User: The target is a response regulatory domain-containing protein from Burkholderiales.

Target sequence: MAASSSSSHPDQERPAVPSGVVRAPLNPDTAAAGGLQPLRVLVAEDDRVQQVLLSAHLEACGCLVDIAEDGEEALQAWREHRHRLVITDCRMPRMDGYAFARALRAEPGGTAVRLVGTSADTDDAPLALAAGMERLLQKPVSPGELAALCEAVRRG

Starting minibinder sequence: MSERERIRREKAAAQEQAPRIIYPGLKEIRADYRRRLQEAIDAGDEAARAKYQHKLKGVDAAFEQLFRWIAEPKRSQ

Predicted complex (target, then binder):
């Protein structure tokens, strides 16, 4: 690190609050919506690349994003926050997206959730629908698809 | 949402997010996955090797998608 730090010791251990980031999106663009409440989206995805892509694009749409890395984690997060939009990978370790979808739909209030699956290769959209997903998107999911999904959820 | 509005949002998101967040994040993930792949090879762990080879293909696909979106927004009029 260059020695051009300000007046204090060059303490390289000062992370910019990487995990405890207070994400108050004081973004005026998202606050201009009539509903004022940012849409909170649950993303069940164990692949870090997909987590980065989905989070970045959803945050650009004004969403708050919670990440879960398997279906059990996802179900627990949903119980806590009652997300109205859930995007889940079909293949995840321990509890996959199909099992997660079935469990979510069995929960009180779970039938009202907009639940969308994602898949990287040849998949069975009928299996996704039978598990309770309303549709299946092919990875990588484009920013336009995510924006359209968020807009549809916000309108009801 | 109108098709025109959707296109505008997609274009703005790609231009705003890609260079600041997505690209550095993908580079860090690729480096980590390459390291984990090498560790799996050194340990003879076939399941981990297959896992990280697959994940690296996903990183390559994500870079390719990102470059397409960045390279095209100005000319798709």
């Amino acid at each position: 690190m260059a020695a051009s730090s300000s007046s204090s010791h060059p303490d390289q251990e000062r992370p910019a609050v990487p995990s405890g980031v207070v994400r108050a999106p004081l973004n005026p663009d998202t606050a201009a919506a009539g509903g004022l409440q940012p849409l909170r989206v649950l993303v069940a995805e164990d692949d870090r690349v997909q987590q980065v892509l989905l989070s970045a694009h959803l945050e650009a749409c004004g969403c708050l994003v919670d990440i879960a890395e398997d279906g059990e984690e996802a179900l627990q997060a949903w119980r806590e926050h009652r997300h109205r939009l859930v995007i889940t990978d079909c293949r995840m370790p321990r509890m996959d997206g199909y099992a997660f979808a079935r469990a979510l739909r069995a929960e009180p209030g779970g039938t009202a959730v907009r639940l969308v699956g994602t898949s990287a290769d040849t998949d069975d959209a009928p299996l996704a629908l039978a598990a309770g997903m309303e549709r299946l998107l092919q990875k990588p999911v484009s920013p336009g698809e995510l924006a359209a999904l968020c807009e549809a959820v916000r309108r009801g | 949402m109108s098709e025109r509005e959707r296109i505008r949002r997609e274009k703005a998101a790609a231009q705003e997010q890609a260079p600041r967040i997505i690209y550095p994040g993908l580079k860090e993930i690729r480096a980590d996955y390459r390291r984990r792949l090498q560790e799996a090879i050194d340990a003879g762990d076939e399941a981990a090797r297959a896992k990280y080879q697959h994940k690296l293909k996903g990183v390559d696909a994500a870079f390719e998608q990102l470059f397409r979106w960045i390279a095209e927004p100005k000319r798709s009029q």

The structures and binding effects discussed here may be plausible, but all are computed rather than measured.

What happens in the first trial, with L26A and I29T in the binder?

Reply: The variant ranks lower than the starting design, which remains the template. In the binder's first helix, Leu26 rests against target Val49, and Ile29 against target Arg48 and Val49. The variant has no reliable predicted placement, perhaps because both substitutions take away hydrophobic surface there.

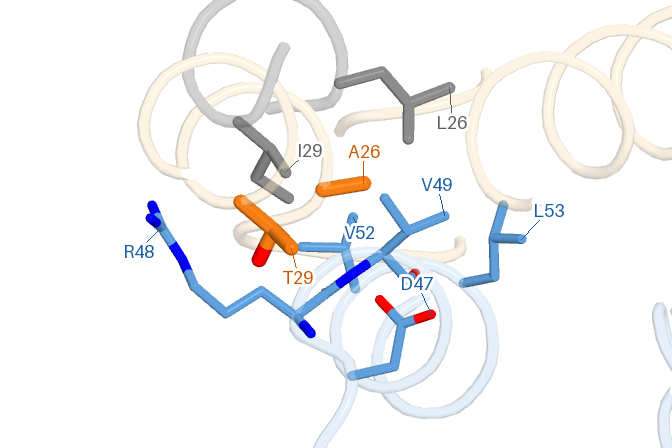
L26A and I29T overlaid on the earlier pose near target Arg48 and Val49, with old side chains gray, new ones orange and target residues blue. Dashes in these pictures mark polar contacts in a single prediction; the text goes by what most predictions agree on, which may be fewer bonds.

User: What about I22M with I29Y?

Reply: This pair ranks far lower and is dropped. Binder Ile22, also in the first helix, normally meets target Leu53 and Ala56. Flexible methionine and bulky tyrosine may fit poorly where the branched isoleucines sit, but the variant's placement is too uncertain to show it.

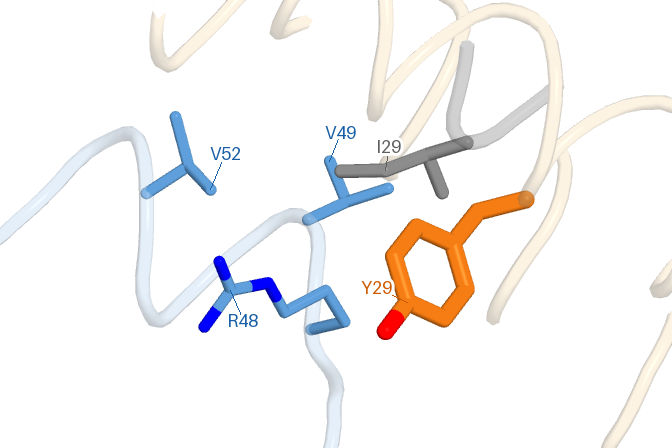
I29Y beside target Arg48, Val49 and Val52.

User: And I22V with Q65R?

Reply: By the score, it is inferior to the template. Valine shortens the side chain facing target Leu53 and Ala56, while arginine adds charge where Gln65, in the binder's second helix, lies against target Pro140. No dependable pose emerges, and either change could be responsible.

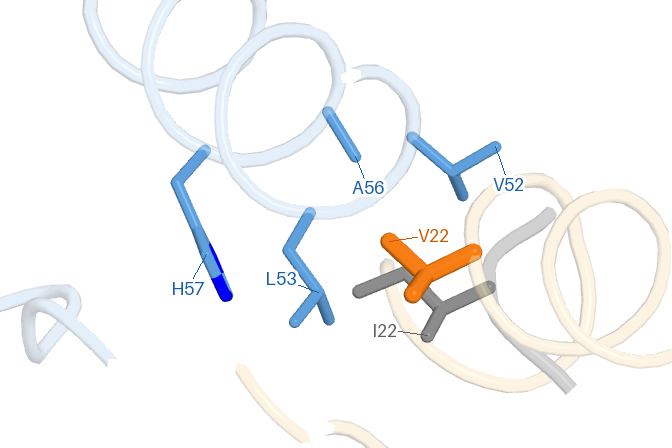
I22V overlaid on the earlier pose near target Leu53 and Ala56.

User: How do R6K and A62E fare?

Reply: They rank about level with the template and are not kept. Binder Arg6 only grazes target Ala148, and lysine finds no lasting contact. In the second helix, Ala62 brushes target Val49 and Leu53, whereas glutamate settles against Val49. The binder shifts, bringing its Ala14 onto target Ala60, with no net benefit.

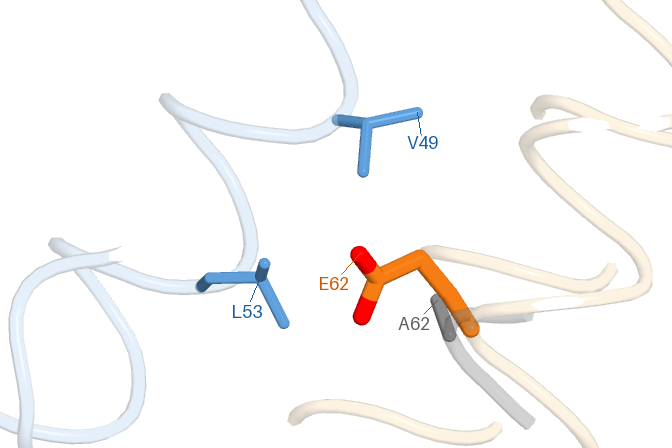
A62E near target Val49 and Leu53, with the old binder overlaid on the new pose.

User: What do D32E and A62K do?

Reply: The design ranks lower, so the template stays. Binder Asp32 forms a salt bridge with target Arg48. Glutamate keeps the charge but lengthens the reach, and lysine puts a positive charge near hydrophobic target Val49 and Leu53. Without a trustworthy pose, the cause remains open.

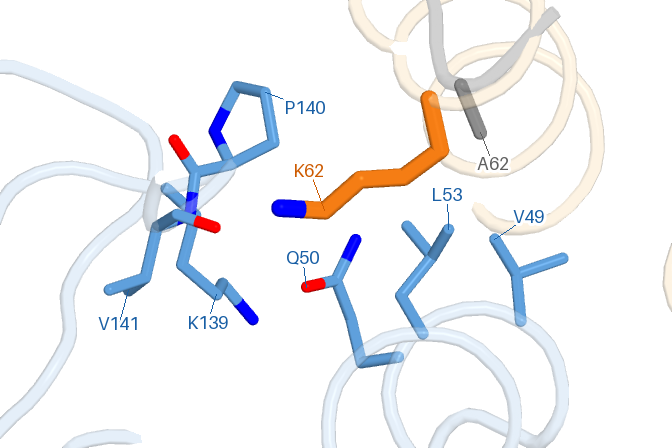
A62K overlaid on the earlier pose near target Val49, Leu53 and Pro140.

User: What comes of E10I and Q15M?

Reply: This variant ranks far higher and becomes the template. Both positions lie early in the first helix. Binder Glu10 only skims target Pro143 and Gly144, but isoleucine nestles against target Cys61 and Ala147. Gln15 has no stable partner, while methionine reaches target Pro143.

The pose also shifts, bringing binder Arg6 to target Glu151 and binder Ile7 to target Ala147 and Ala148. Nonpolar side chains probably suit this largely nonpolar patch better than polar ones, though the two substitutions share the credit.

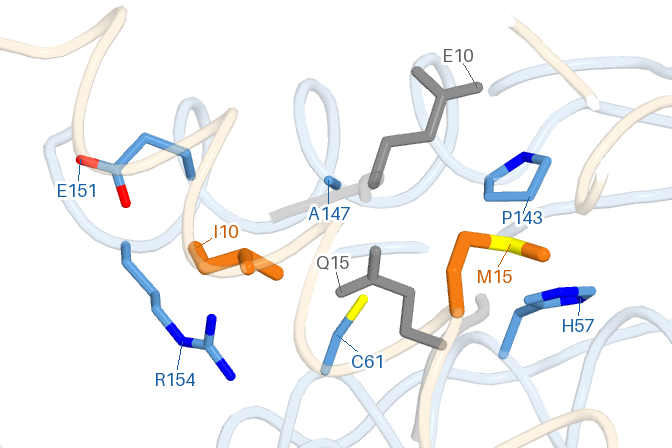
E10I and Q15M near target Cys61, Pro143 and Ala147, with the old binder overlaid on the new pose.

User: How does R6H with L26R compare?

Reply: It is far inferior by the score and is discarded. Binder Arg6 now makes a salt bridge with target Glu151, which a shorter, mostly neutral histidine is unlikely to preserve. Arginine at 26 puts charge where leucine covers target Val49. Both explanations are inferences, since the variant cannot be placed with confidence.

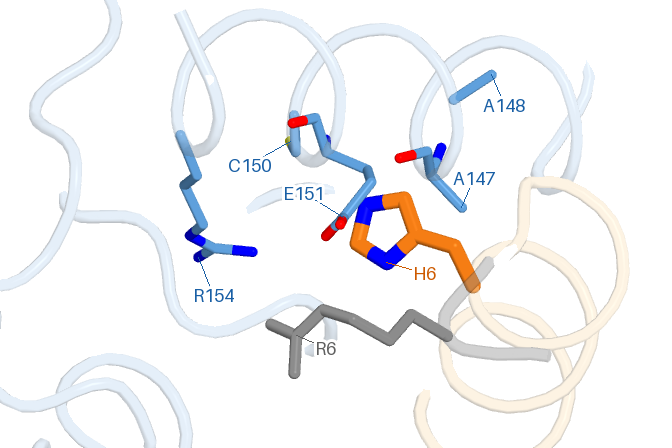
R6H overlaid on the earlier pose near target Ala147 and Glu151.

User: And Q17R with G25A?

Reply: The pair ranks higher, and both are carried forward. In the template, binder Gln17 leans on the target's Leu26. Arginine instead lies against target Ala60 and donates a hydrogen bond to its backbone. Binder Gly25 has no steady contact, but alanine's methyl group reaches target Val52. Alanine also favors a helix more than glycine does, so added contact and a steadier first helix may both contribute.

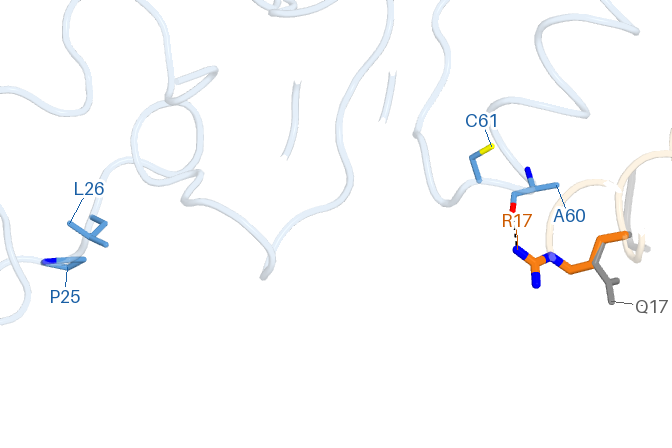
Q17R near target Leu26, Ala60 and Cys61.

User: What is the effect of L66M and P73H?

Reply: The result is superior by the score and becomes the template. In the second helix, binder Leu66 makes no consistent contact, whereas the longer, flexible methionine reaches target Leu53 and His57. Binder Ile22 gains contact with that histidine too. Neither proline nor histidine at 73 engages the target steadily. Methionine is thus the likelier contributor, although it is not tested alone.

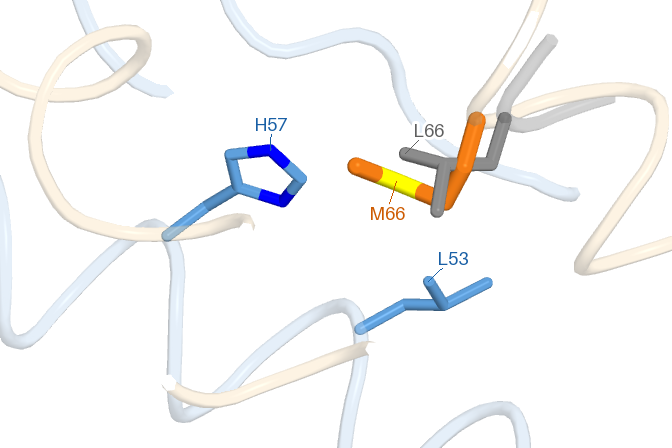
L66M beside target Leu53 and His57.

User: What about K11D with A25V?

Reply: These rank far lower and are left behind. Binder Lys11 lies across target Pro143 and Gly144, while the shorter aspartate keeps only Gly144. Valine at 25 still touches target Val52, but binder Ile21 leaves target Ala56 for target Leu26 and Asn27, and binder Ile10 picks up target Glu151. Losing lysine's long hydrocarbon stem could matter, as could crowding from valine.

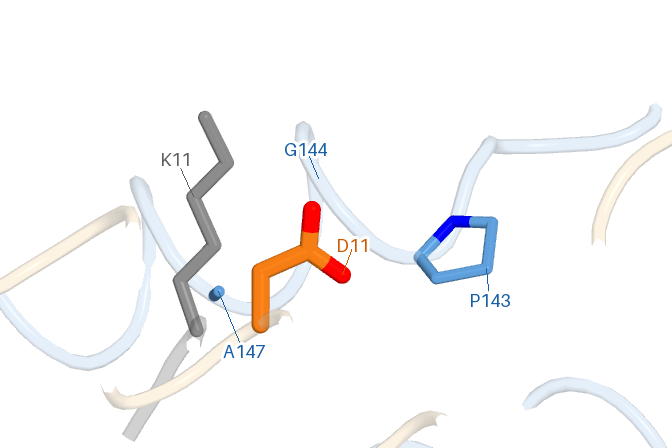
K11D near target Pro143, Gly144 and Ala147.

User: How do I22R and V59A turn out?

Reply: By the score they are far inferior, and the template stands. Binder Ile22 spans target Val52, Leu53, Ala56 and His57. Arginine forms a salt bridge with target Glu59 but gives up Leu53 and His57. Alanine at 59, in the binder's second helix, still meets target Val49.

The pose moves. Binder Tyr33 gains a hydrogen bond to target Asp47, but binder Arg6 loses target Glu151 and binder Ile7 loses target Ala147. The new polar contacts apparently cannot make up for the disrupted fit.

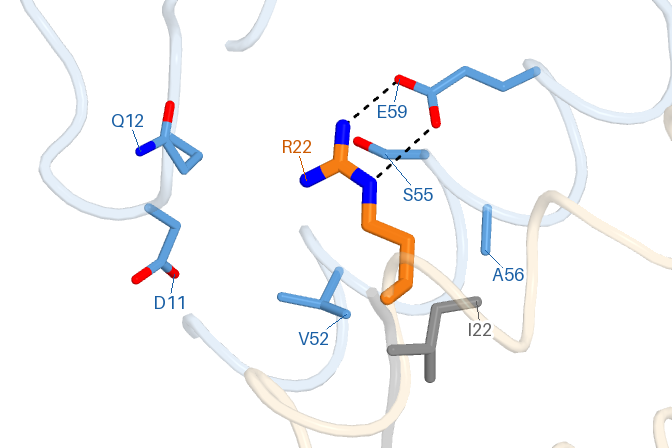
I22R near target Val52, Ala56 and Glu59, with the old binder overlaid on the new pose.

User: And E3R with D32F?

Reply: The ranking is essentially unchanged, so neither is adopted. Binder Glu3 hardly reaches the like-charged target Glu151, whereas arginine forms a salt bridge with it. Phenylalanine at 32 gives up the bridge to target Arg48 and lies against Glu13, Arg14 and Pro15 near the target's N terminus. Gains may offset losses, so the Asp32 bridge appears dispensable in this combination.

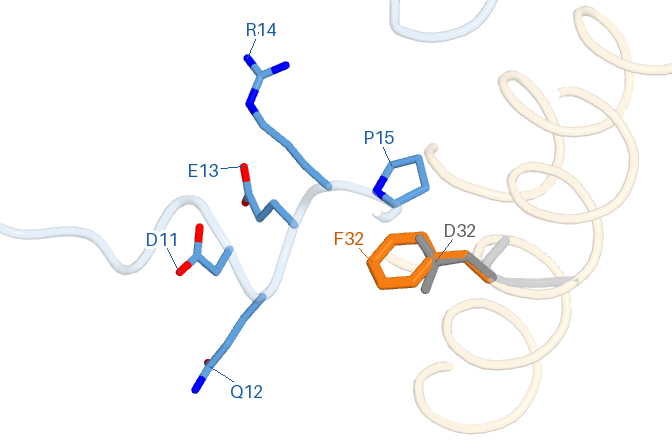
D32F near target Glu13, Arg14 and Pro15, with the old binder overlaid on the new pose.

User: What do I10L and Y33M give?

Reply: They rank about the same as the template, which is retained. Leucine at 10 meets target Cys61 and Ala147 just as isoleucine does, suggesting that either aliphatic shape fits. Binder Tyr33 rests on target Arg48, and methionine only brushes it, with little apparent cost.

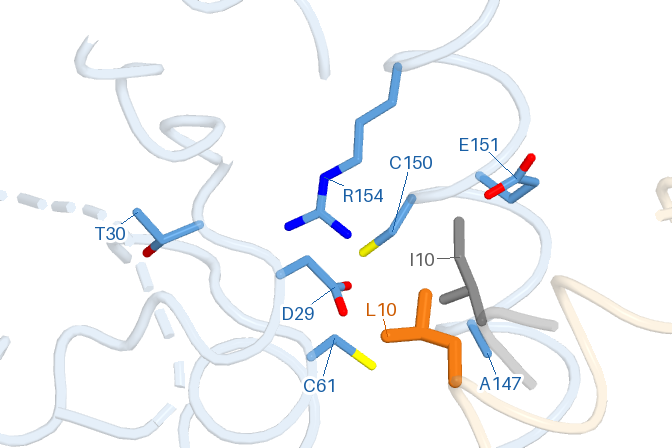
I10L near target Cys61, Ala147 and Glu151.

User: How about L26T with D32T?

Reply: This variant ranks far lower and is set aside. Threonine at 26 loses leucine's contact with target Val49 and merely grazes target Val52. At 32, threonine has no charge to pair with target Arg48. Binder Met66 also loses target Leu53. Since an earlier trial tolerates losing that salt bridge, suspicion leans toward the missing leucine, though that trial has possible compensating contacts.

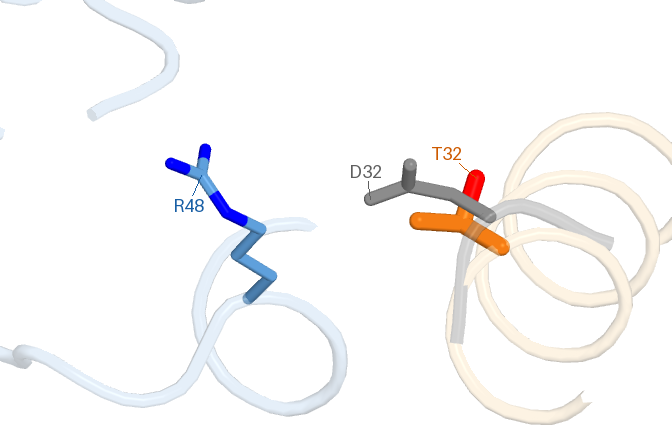
D32T beside target Arg48.

User: What happens with I7R and D32P?

Reply: The design is far inferior by the score, leaving the template in place. Binder Ile7 covers target Ala147, Ala148 and Glu151, and arginine keeps only the latter two. Proline at 32 removes the bridge to target Arg48 and, lacking a backbone amide hydrogen, may distort the first helix. The pose shifts, and binder Ile22 parts from target His57.

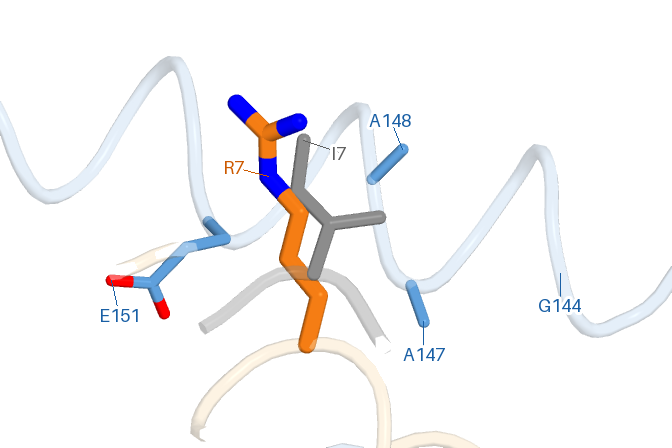
I7R near target Ala147, Ala148 and Glu151.

User: And K11L with W69Y?

Reply: That combination ranks lower and is not kept. Leucine at 11 preserves lysine's contacts with target Pro143 and Gly144. In the second helix, binder Trp69 spreads over target His57 and the stretch from Pro140 to Pro143. Tyrosine hydrogen-bonds to the Pro140 backbone but packs only against Ser142 and Pro143. Its smaller ring is the more visible explanation, though the leucine may also contribute.

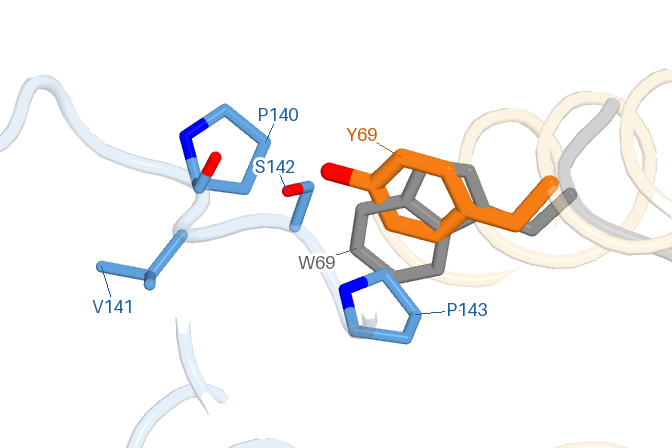
W69Y near target Pro140, Ser142 and Pro143, with the old binder overlaid on the new pose.

User: What results from I21F and I22A?

Reply: The pair ranks far lower, and the template holds. Binder Ile21 sits on target Ala56, but phenylalanine turns toward target Val22, Ala24 and Pro25. Alanine at 22 only skims target Val52 and Ala56, losing Leu53 and His57, and binder Met66 loses that histidine as well. Together the changes seem to hollow out the hydrophobic center of the interface.

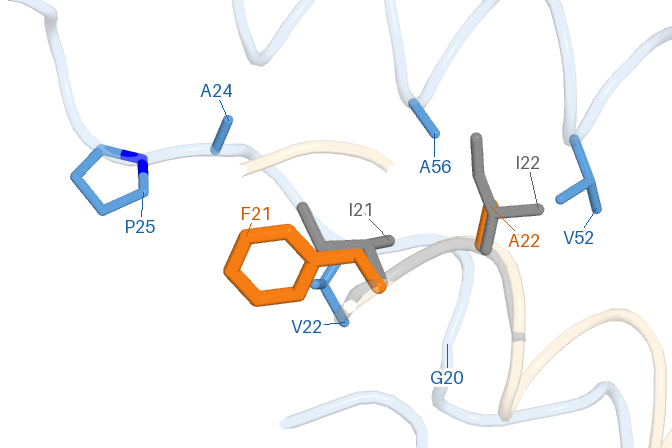
I21F and I22A near target Pro25, Val52 and Ala56, with the old binder overlaid on the new pose.

User: Which design is best overall?

Reply: The one carrying E10I, Q15M, Q17R, G25A, L66M and P73H. It ranks far higher than the start, and its interface is predicted with confidence.

Final sequence: MSERERIRRIKAAAMERAPRIIYPALKEIRADYRRRLQEAIDAGDEAARAKYQHKLKGVDAAFEQMFRWIAEHKRSQ

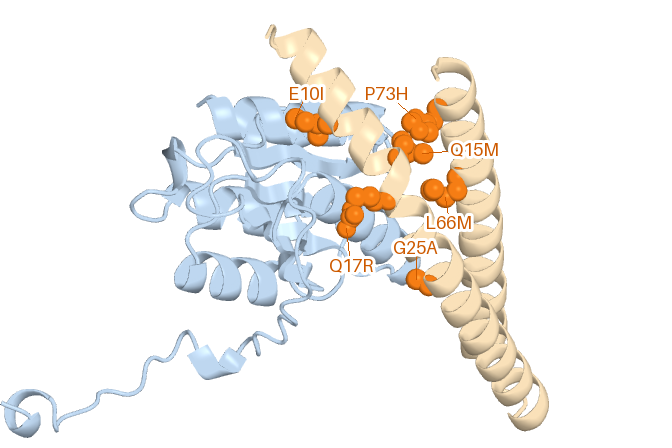
The whole final complex, with the target pale blue, the binder pale orange and side chains that differ from the start as orange spheres.

User: What does this target want from a binder?

Reply: The predictions favor close nonpolar packing with charge pairs at the edges, although paired substitutions leave each residue's share uncertain. Along the target helix from Val49 to His57, they favor binder Ile22, Leu26 and Ile29, supported by Ile21, a small Ala25 and Met66. Every trial replacing Ile22, Leu26 or Ile29 ranks lower.

Around target Cys61, Pro143 and Ala147, they favor binder Ile7, isoleucine or leucine at 10, Met15 and a long side chain such as lysine at 11. The broad ring of binder Trp69 suits the target's Pro140 loop, and binder Arg17 lies against target Ala60. At the edges, binder Arg6 pairs with target Glu151 and binder Asp32 with target Arg48, though Asp32 and Tyr33 appear replaceable in some combinations.

The predictions argue against shrinking or charging the central hydrophobic residues, placing proline within the first helix, and trading broad packing for an isolated hydrogen bond or salt bridge.